The target is a WxL domain-containing protein from Streptosporangiaceae. Its site consists mainly of two stretches of strand, one near each end of the chain, with hydrophobic residues between them and loops alongside. The binder is an 89-residue minibinder. Every structure and binding verdict here comes from computation, and none from experiment.

Target sequence: MTLTELTSSFTLTGVPRDVVTTAAPVTMRVTTNNFAGYTVTVQPTTPNLLPSIAGSTDVIPASLLEVSGPAQVGTFTPLNPGTPVVVDTKPSASASTGDVIANNYRITIPFVRPDIYRGTLNYIATTL

Starting binder: GEETEIILGIPVGRVKGIESDDDARKVAERAAKKQFPDATDIRVESSDKDEWRFRLELSSALDVVVSIRRDGDEFLVILSIEPREEDDD

Predicted starting complex, target first:
């Protein structure tokens, strides 16, 4: 079981009250010969996206960020620092060349100061 | 697991008509000085076809960073304050 070729970073940009969605998906490749199948989950590594301005106390809860992968079937699910969100489930092995999985992200931008806010999301593939 | 970084930019403004590095520098300097009049010594930190990043000296300890990112036919101007980067060398 491997998860490879994960997009290293992605950006969302907008002003407060905008609903913004990724223009290009976050992609990854899952390779497994386990015929019982696999799941892919995502979880923020910290509860907040952190500001870049020194001394700023404004943060953006990671749970405002929403993900849409195959498991969401056209909807978006908020991220959860305490519980990984399932973004894909397949009840069989991957293709021999691997399965490419695409996730899109959406946020309604909160009222915080103009800044660059950063966070890290952890993707895990697990056999069934 | 494997990790990806989410970068959320909340800009201070939008502009049109940036066609060169010099256009971008002028926009960045204007935006930075409007918010922080004491910002000086603008330099380019990075550039590519869709994004410029400029750094200006604000004080002995702080820099203003201006990111100019393409968004369709406009550019988003994002300001932040960061620690000065020259202190570790």
């Amino acid at each position: 079981m491997t998860l490879t070729e994960l997009t290293s970073s992605f950006t969302l940009t907008g002003v407060p009250r905008d609903v913004v969605t990724t223009a290009a998906p976050v992609t990854m490749r899952v390779t497994t010969n386990n015929f019982a199948g696999y799941t892919v989950t995502v979880q923020p590594t910290t509860p907040n996206l952190l500001p870049s301005i020194a001394g700023s106390t404004d943060v953006i809860p990671a749970s405002l960020l929403e993900v849409s992968g195959p498991a969401q079937v056209g909807t978006f699910t908020p991220l959860n620092p305490g519980t990984p969100v399932v973004v894909d489930t397949k009840p069989s092995a991957s293709a021999s060349t691997g399965d490419v999985i695409a996730n899109n992200y959406r946020i309604t931008i909160p009222f915080v100061r103009p800044d660059i806010y950063r966070g890290t999301l952890n993707y895990i593939a697990t056999t069934l | 697991g494997e990790e990806t970084e989410i970068i959320l930019g909340i800009p201070v403004g939008r502009v049109k008509g940036i066609e060169s590095d010099d256009d971008a520098r002028k926009v960045a300097e204007r935006a930075a000085k409007k918010q922080f009049p004491d910002a000086t010594d603008i330099r380019v930190e990075s550039s590519d076809k869709d994004e410029w990043r400029f750094r200006l000296e604000l004080s002995s300890a702080l820099d203003v960073v201006v990111s100019i990112r393409r968004d369709g036919d406009e550019f988003l101007v994002i300001l932040s304050i960061e620690p000065r980067e020259e202190d570790d060398d």

The binder's first strand lies between those stretches, making backbone hydrogen bonds to target S8 through G14 on one side and D115 through Y123 on the other. Each design alters the incumbent, the best binder so far. Changes always refer to binder residues, and the partners they touch belong to the target.

In the first strand, E5 pairs with the backbone of target S8 and F10 and forms a salt bridge with R118, while I10 rests against I109, P114 and Y117. Which binds more tightly, E5→I + I10→N or the incumbent? Neither; they are predicted to be about equivalent. I5 only grazes the target, and N10 meets P16 and P114. The binder shifts, bringing its L58 and L62 against target I53, which may offset the losses.

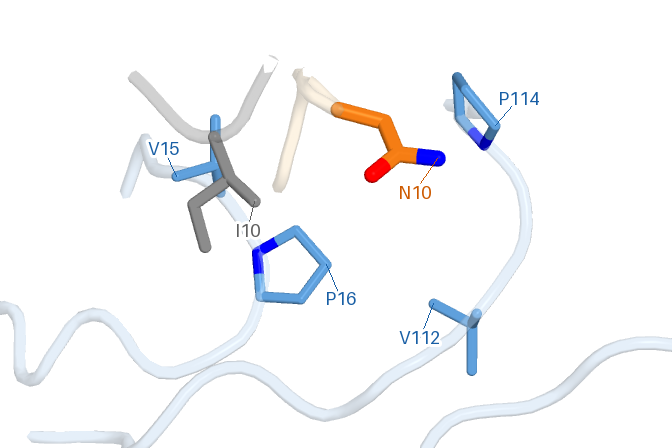
I10→N near target V15, P16, V112 and P114, with the old binder laid onto the new pose, the old side chain gray, the new one orange and target residues blue. These views use one predicted model apiece and draw its polar contacts as dashes; the text counts only contacts that most of the models share.

Does binding survive E5→F, which trades that same salt-bridging glutamate for an aromatic ring? Yes, it is predicted to stay about level. F5 keeps the backbone bond to F10, and the binder again shifts toward I53. The charge at position 5 seems dispensable.

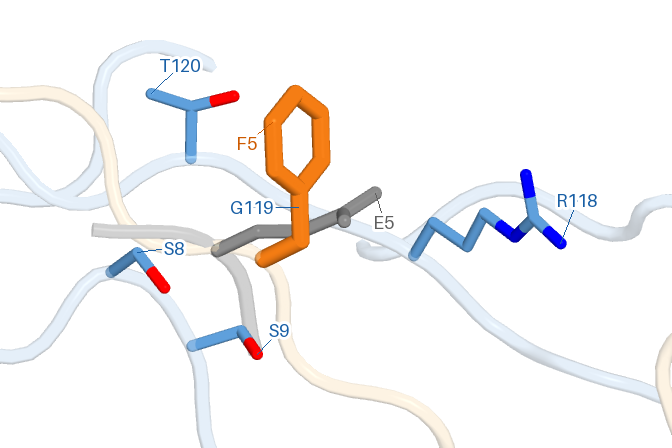
E5→F beside target S8, S9 and R118.

Binder E2 touches L3 and L6 and pairs with Y123, while P11, in the loop after the first strand, touches T13, G14 and V15. Would E2→H + P11→F hurt? Yes, it is predicted to. No reliable pose emerges, so contacts cannot explain the loss, and either change could be responsible.

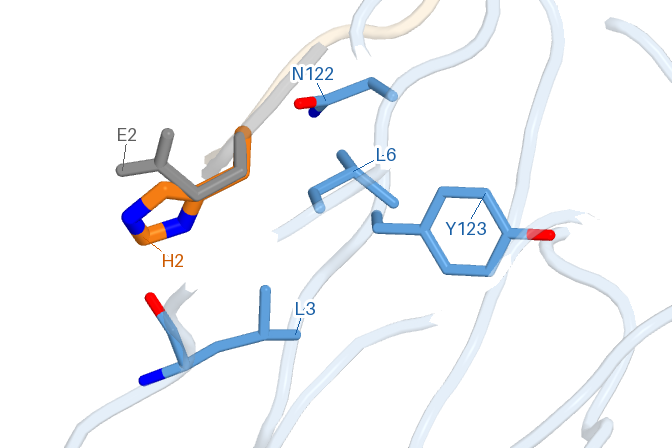
E2→H beside target L3, L6, N122 and Y123.

Binder T4 lies against L6, F10, L121 and Y123 and hydrogen-bonds to the backbone of T7 and S8, next to E5 and its salt bridge. How would T4→Q + E5→D fare? Likely on par with the incumbent. Q4 keeps much of the packing and adds a hydrogen bond to Y123. D5 loses the bridge but retains its backbone pairing, so the strand appears to accommodate both.

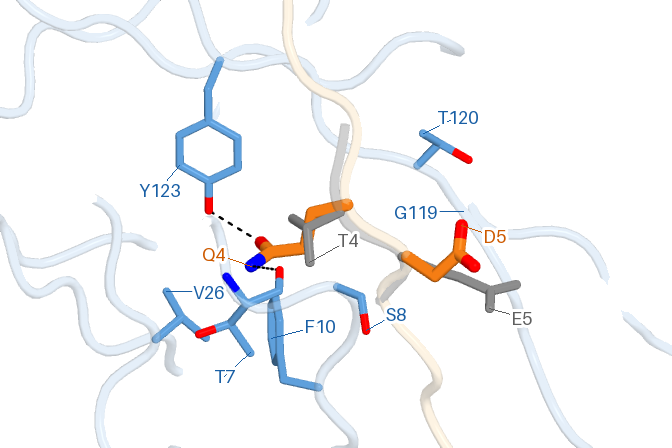
T4→Q + E5→D among target T7, S8, F10, T120 and Y123.

In the binder's sixth strand, S80 just brushes S52 and I116. What is the binding outcome of S80→A? A predicted improvement, making this the incumbent. A80 settles against I116, binder I81 gains a backbone hydrogen bond to S52, and binder E82 bridges to R118. A methyl group probably suits the greasy I116 better than a hydroxyl does.

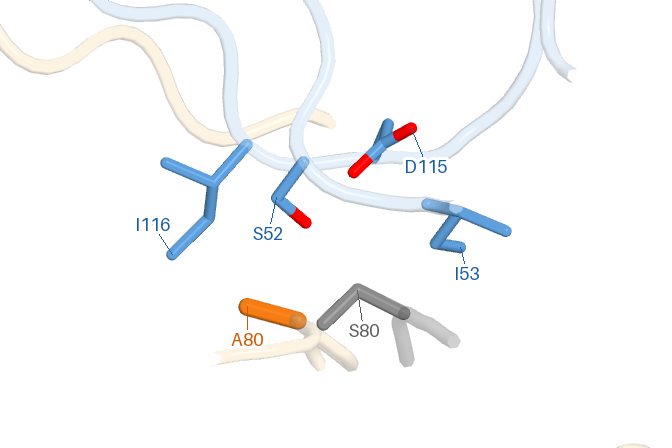
S80→A near target S52, I53 and I116.

Now take I10→S, at the residue nestled against I109, P114 and Y117: keep or toss? Toss; predicted binding is far worse, with no dependable pose. Serine may be too small to cover this patch. The larger asparagine was tolerated earlier, though with a second change and a shifted pose.

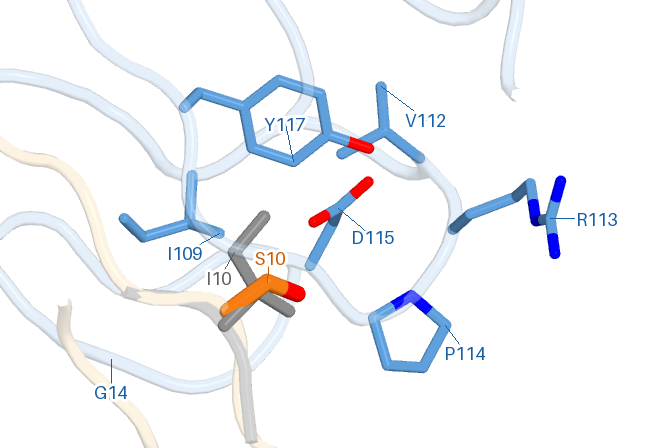
I10→S near target I109, P114 and Y117.

Binder I78, in the sixth strand, leans on I116. Which binds more tightly, I78→V or the incumbent? They look equivalent in the prediction. Valine still reaches I116, suggesting that a slightly smaller hydrophobic branch is enough.

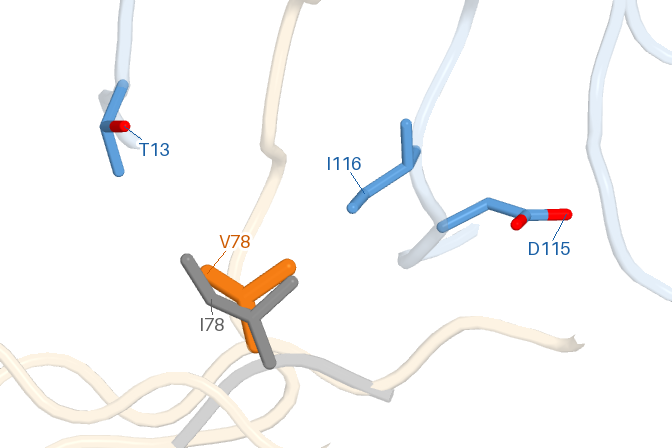
I78→V beside target T13, D115 and I116.

G9, in the first strand, offers only backbone hydrogen bonds to L12 and G14. Does binding survive G9→Q? Yes, and it is predicted to improve, so the change is carried forward. Q9 keeps those bonds, lies across T11, T13 and I116, and hydrogen-bonds to T13. It likely fills space that glycine left empty, outweighing the loss of binder E82's salt bridge.

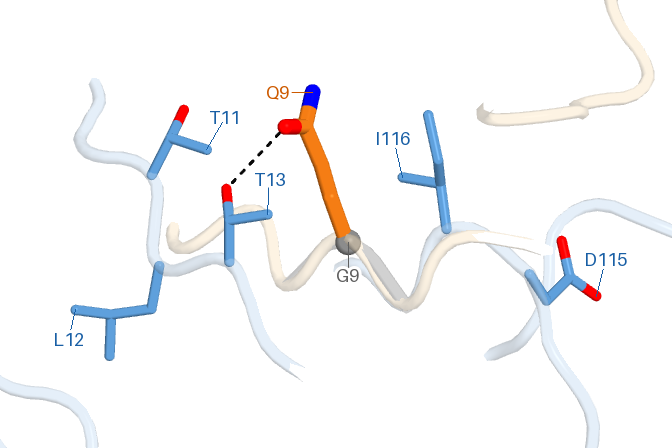
G9→Q among target T11, T13 and I116.

Would Q9→H, replacing that glutamine and its bond to T13, hurt? Yes, badly, according to the prediction. H9 touches the same residues and keeps the backbone pairing, but the side-chain bond to T13 disappears. A rigid ring may be unable to place a polar atom where the flexible amide does.

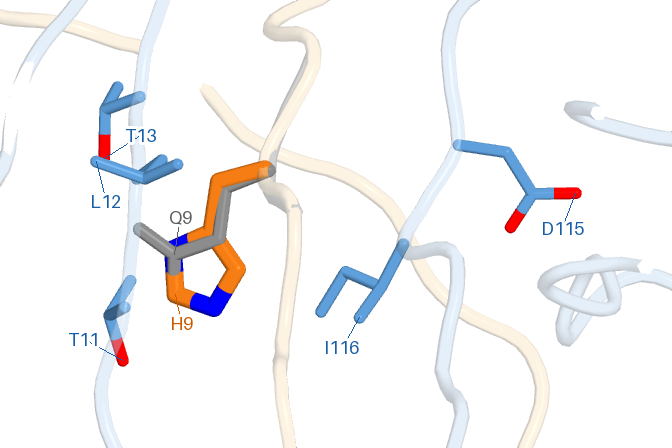
Q9→H among target T11, T13 and I116.

Were the binder to carry Q9→H + I10→Y, altering both the T13 partner and the residue against I109 and Y117, how would it fare? Likely far worse than the incumbent. H9 loses its pairing with L12, and Y10 lies toward P16, R113 and P114, away from I109 and Y117. Histidine alone is already very costly, so tyrosine's share is unclear.

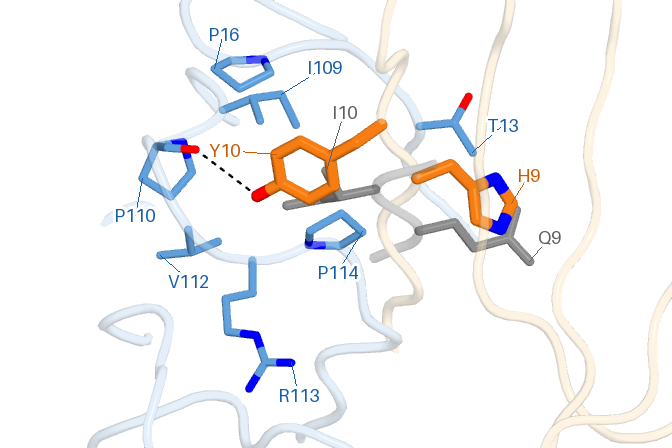
Q9→H + I10→Y near target T13, P16, I109, R113 and P114.

From the first strand, L8 reaches into a hydrophobic pocket of L12, L49, I60, I107 and I109. What comes of L8→I? No meaningful shift in predicted binding. I8 loses L49 and I109 but holds the rest, so a similarly sized aliphatic side chain seems adequate.

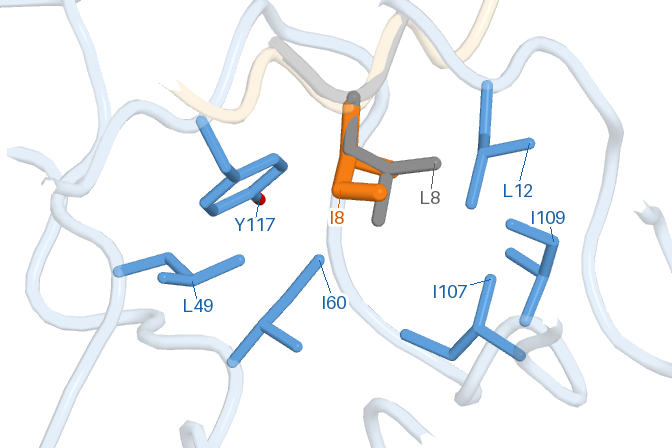
L8→I among target L12, L49, I60, I107 and I109.

Binder P11 now touches T13, while I81 sits on I53 and bonds through its backbone to S52. P11→M + I81→A: keep or toss? Toss; predicted binding falls steeply, and no trustworthy pose remains. Losing proline's rigidity or isoleucine's bulk could matter, but the two cannot be separated here.

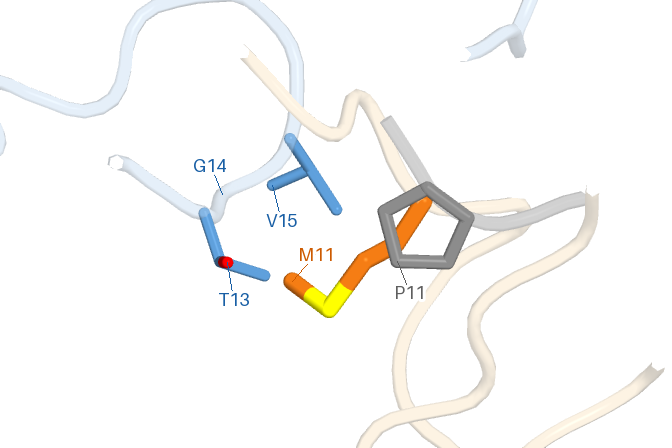
P11→M near target T13, G14 and V15.

With E5 bridging to R118 and L8 in its pocket, which binds more tightly, E5→F + L8→F or the incumbent? The incumbent, by a wide predicted margin; the variant has no convincing pose. E5→F alone was neutral in the starting binder, so suspicion falls on F8, whose ring may crowd the pocket.

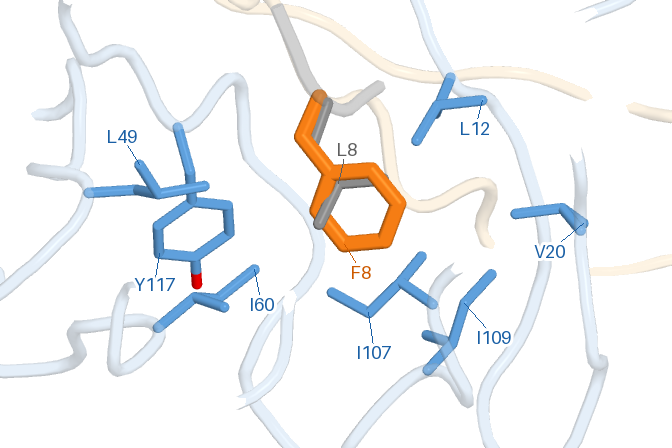
L8→F among target L12, L49, I60, I107 and Y117.

In the first strand E3 touches T120, and in the sixth I78 touches I116. Does binding survive E3→Q + I78→K? No, it is predicted to weaken greatly. Q3 keeps T120 and adds N122, but K78 finds no stable partner, and binder R69, A80 and I81 lose contacts too. Lysine beside the hydrophobic I116 is the likelier cause, though it is not tested alone.

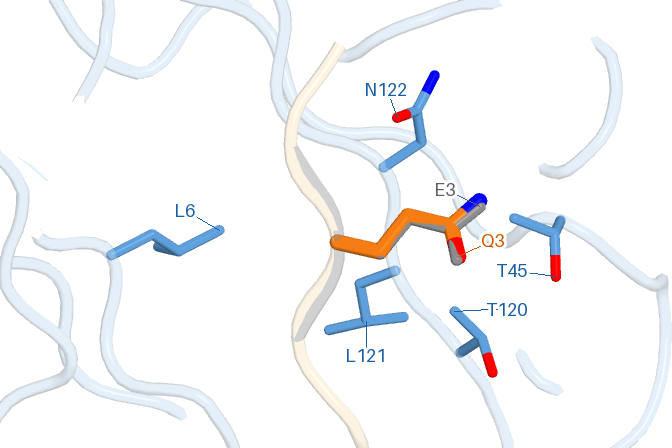
E3→Q near target T120, L121 and N122.

Binder I7 pairs with F10 and L12 and rests on T11 and R118, while I81 meets S52 and I53. Would I7→E + I81→V hurt? No, it should help, and this design becomes the incumbent. E7 touches I116 and forms a salt bridge with R118, which also regains binder E82 while losing E5. V81 preserves the old contacts. Charge pairing is a plausible reason, but neither change is isolated.

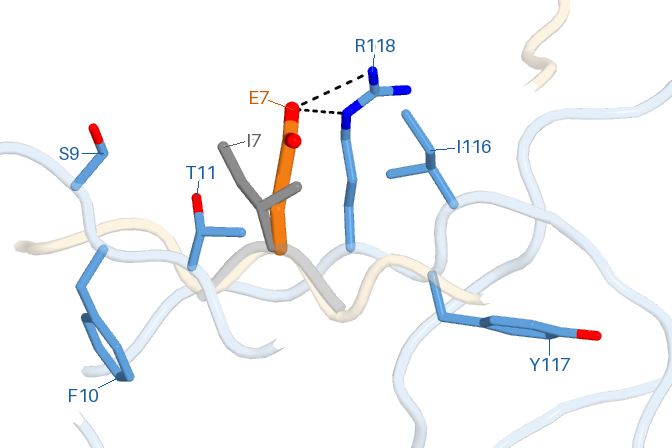
I7→E near target T11, I116 and R118.

How would the binder fare with Q9→N + V81→I, given Q9's bond to T13 and V81's hold on S52 and I53? Likely far worse than the incumbent. N9 loses T11 and the T13 hydrogen bond, I81 makes no lasting contact, and binder E82 releases R118. Asparagine may simply be too short, echoing the bond lost with histidine, although position 81 could contribute.

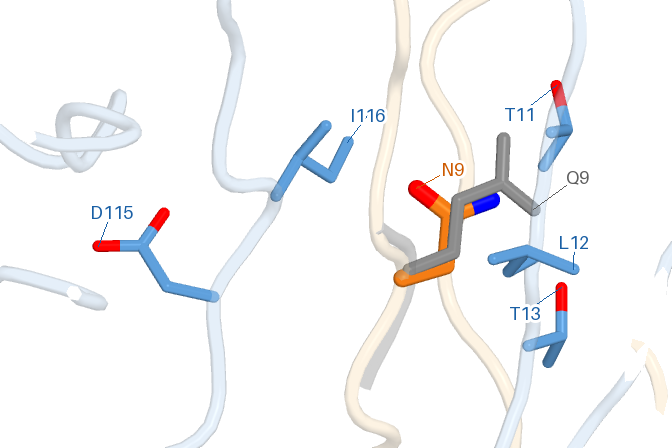
Q9→N among target T11, T13 and I116.

What is the outcome of I78→T, at the sixth-strand residue lying on I116? A large predicted reduction. T78 still touches I116, but binder Q9 loses its hydrogen bond to T13, and P11 moves from T13 to V15. Since the similarly shaped valine was tolerated in an earlier incumbent, polarity is the likely problem.

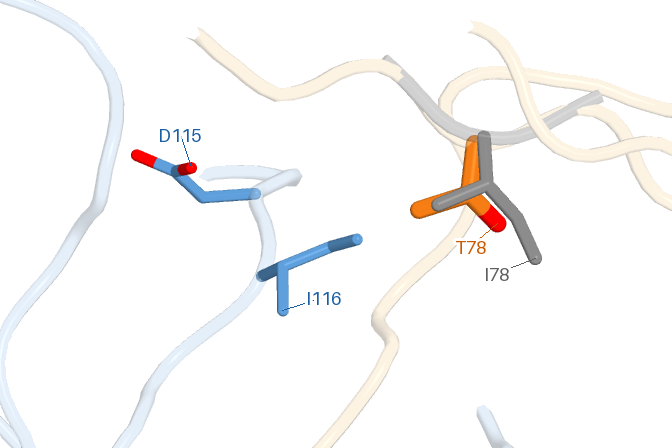
I78→T beside target D115 and I116.

The best design overall carries S80→A + G9→Q + I7→E + I81→V. It is predicted to bind far better than the start, with a confidently modelled interface.

Final binder: GEETEIELQIPVGRVKGIESDDDARKVAERAAKKQFPDATDIRVESSDKDEWRFRLELSSALDVVVSIRRDGDEFLVILAVEPREEDDD

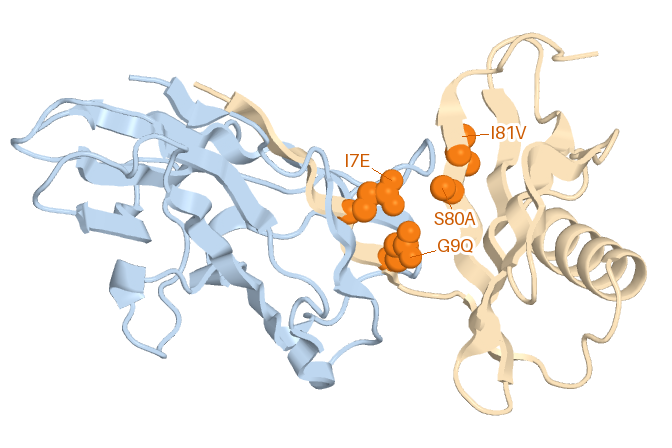
The whole final complex, with the target pale blue, the binder pale orange and side chains that differ from the start as orange spheres.

For this target, the predictions favor a binder strand that pairs with the backbone on both sides and points T4, I6, L8 and I10 at the hydrophobic residues between. Leucine or isoleucine suits position 8, and isoleucine is the best-supported choice at 10. Position 9 favors glutamine, which can hydrogen-bond to target T13. Glutamate at 7 fits target R118, though its gain comes together with valine at 81, while position 5 accepts varied side chains.

On the sixth strand, the predictions favor nonpolar cover for target I116 and I53: isoleucine or valine at 78, alanine at 80 and valine at 81. They argue against histidine at 9, serine at 10 and threonine at 78. Paired changes also cast doubt on phenylalanine at 8, asparagine at 9, lysine at 78 and replacing the binder's P11.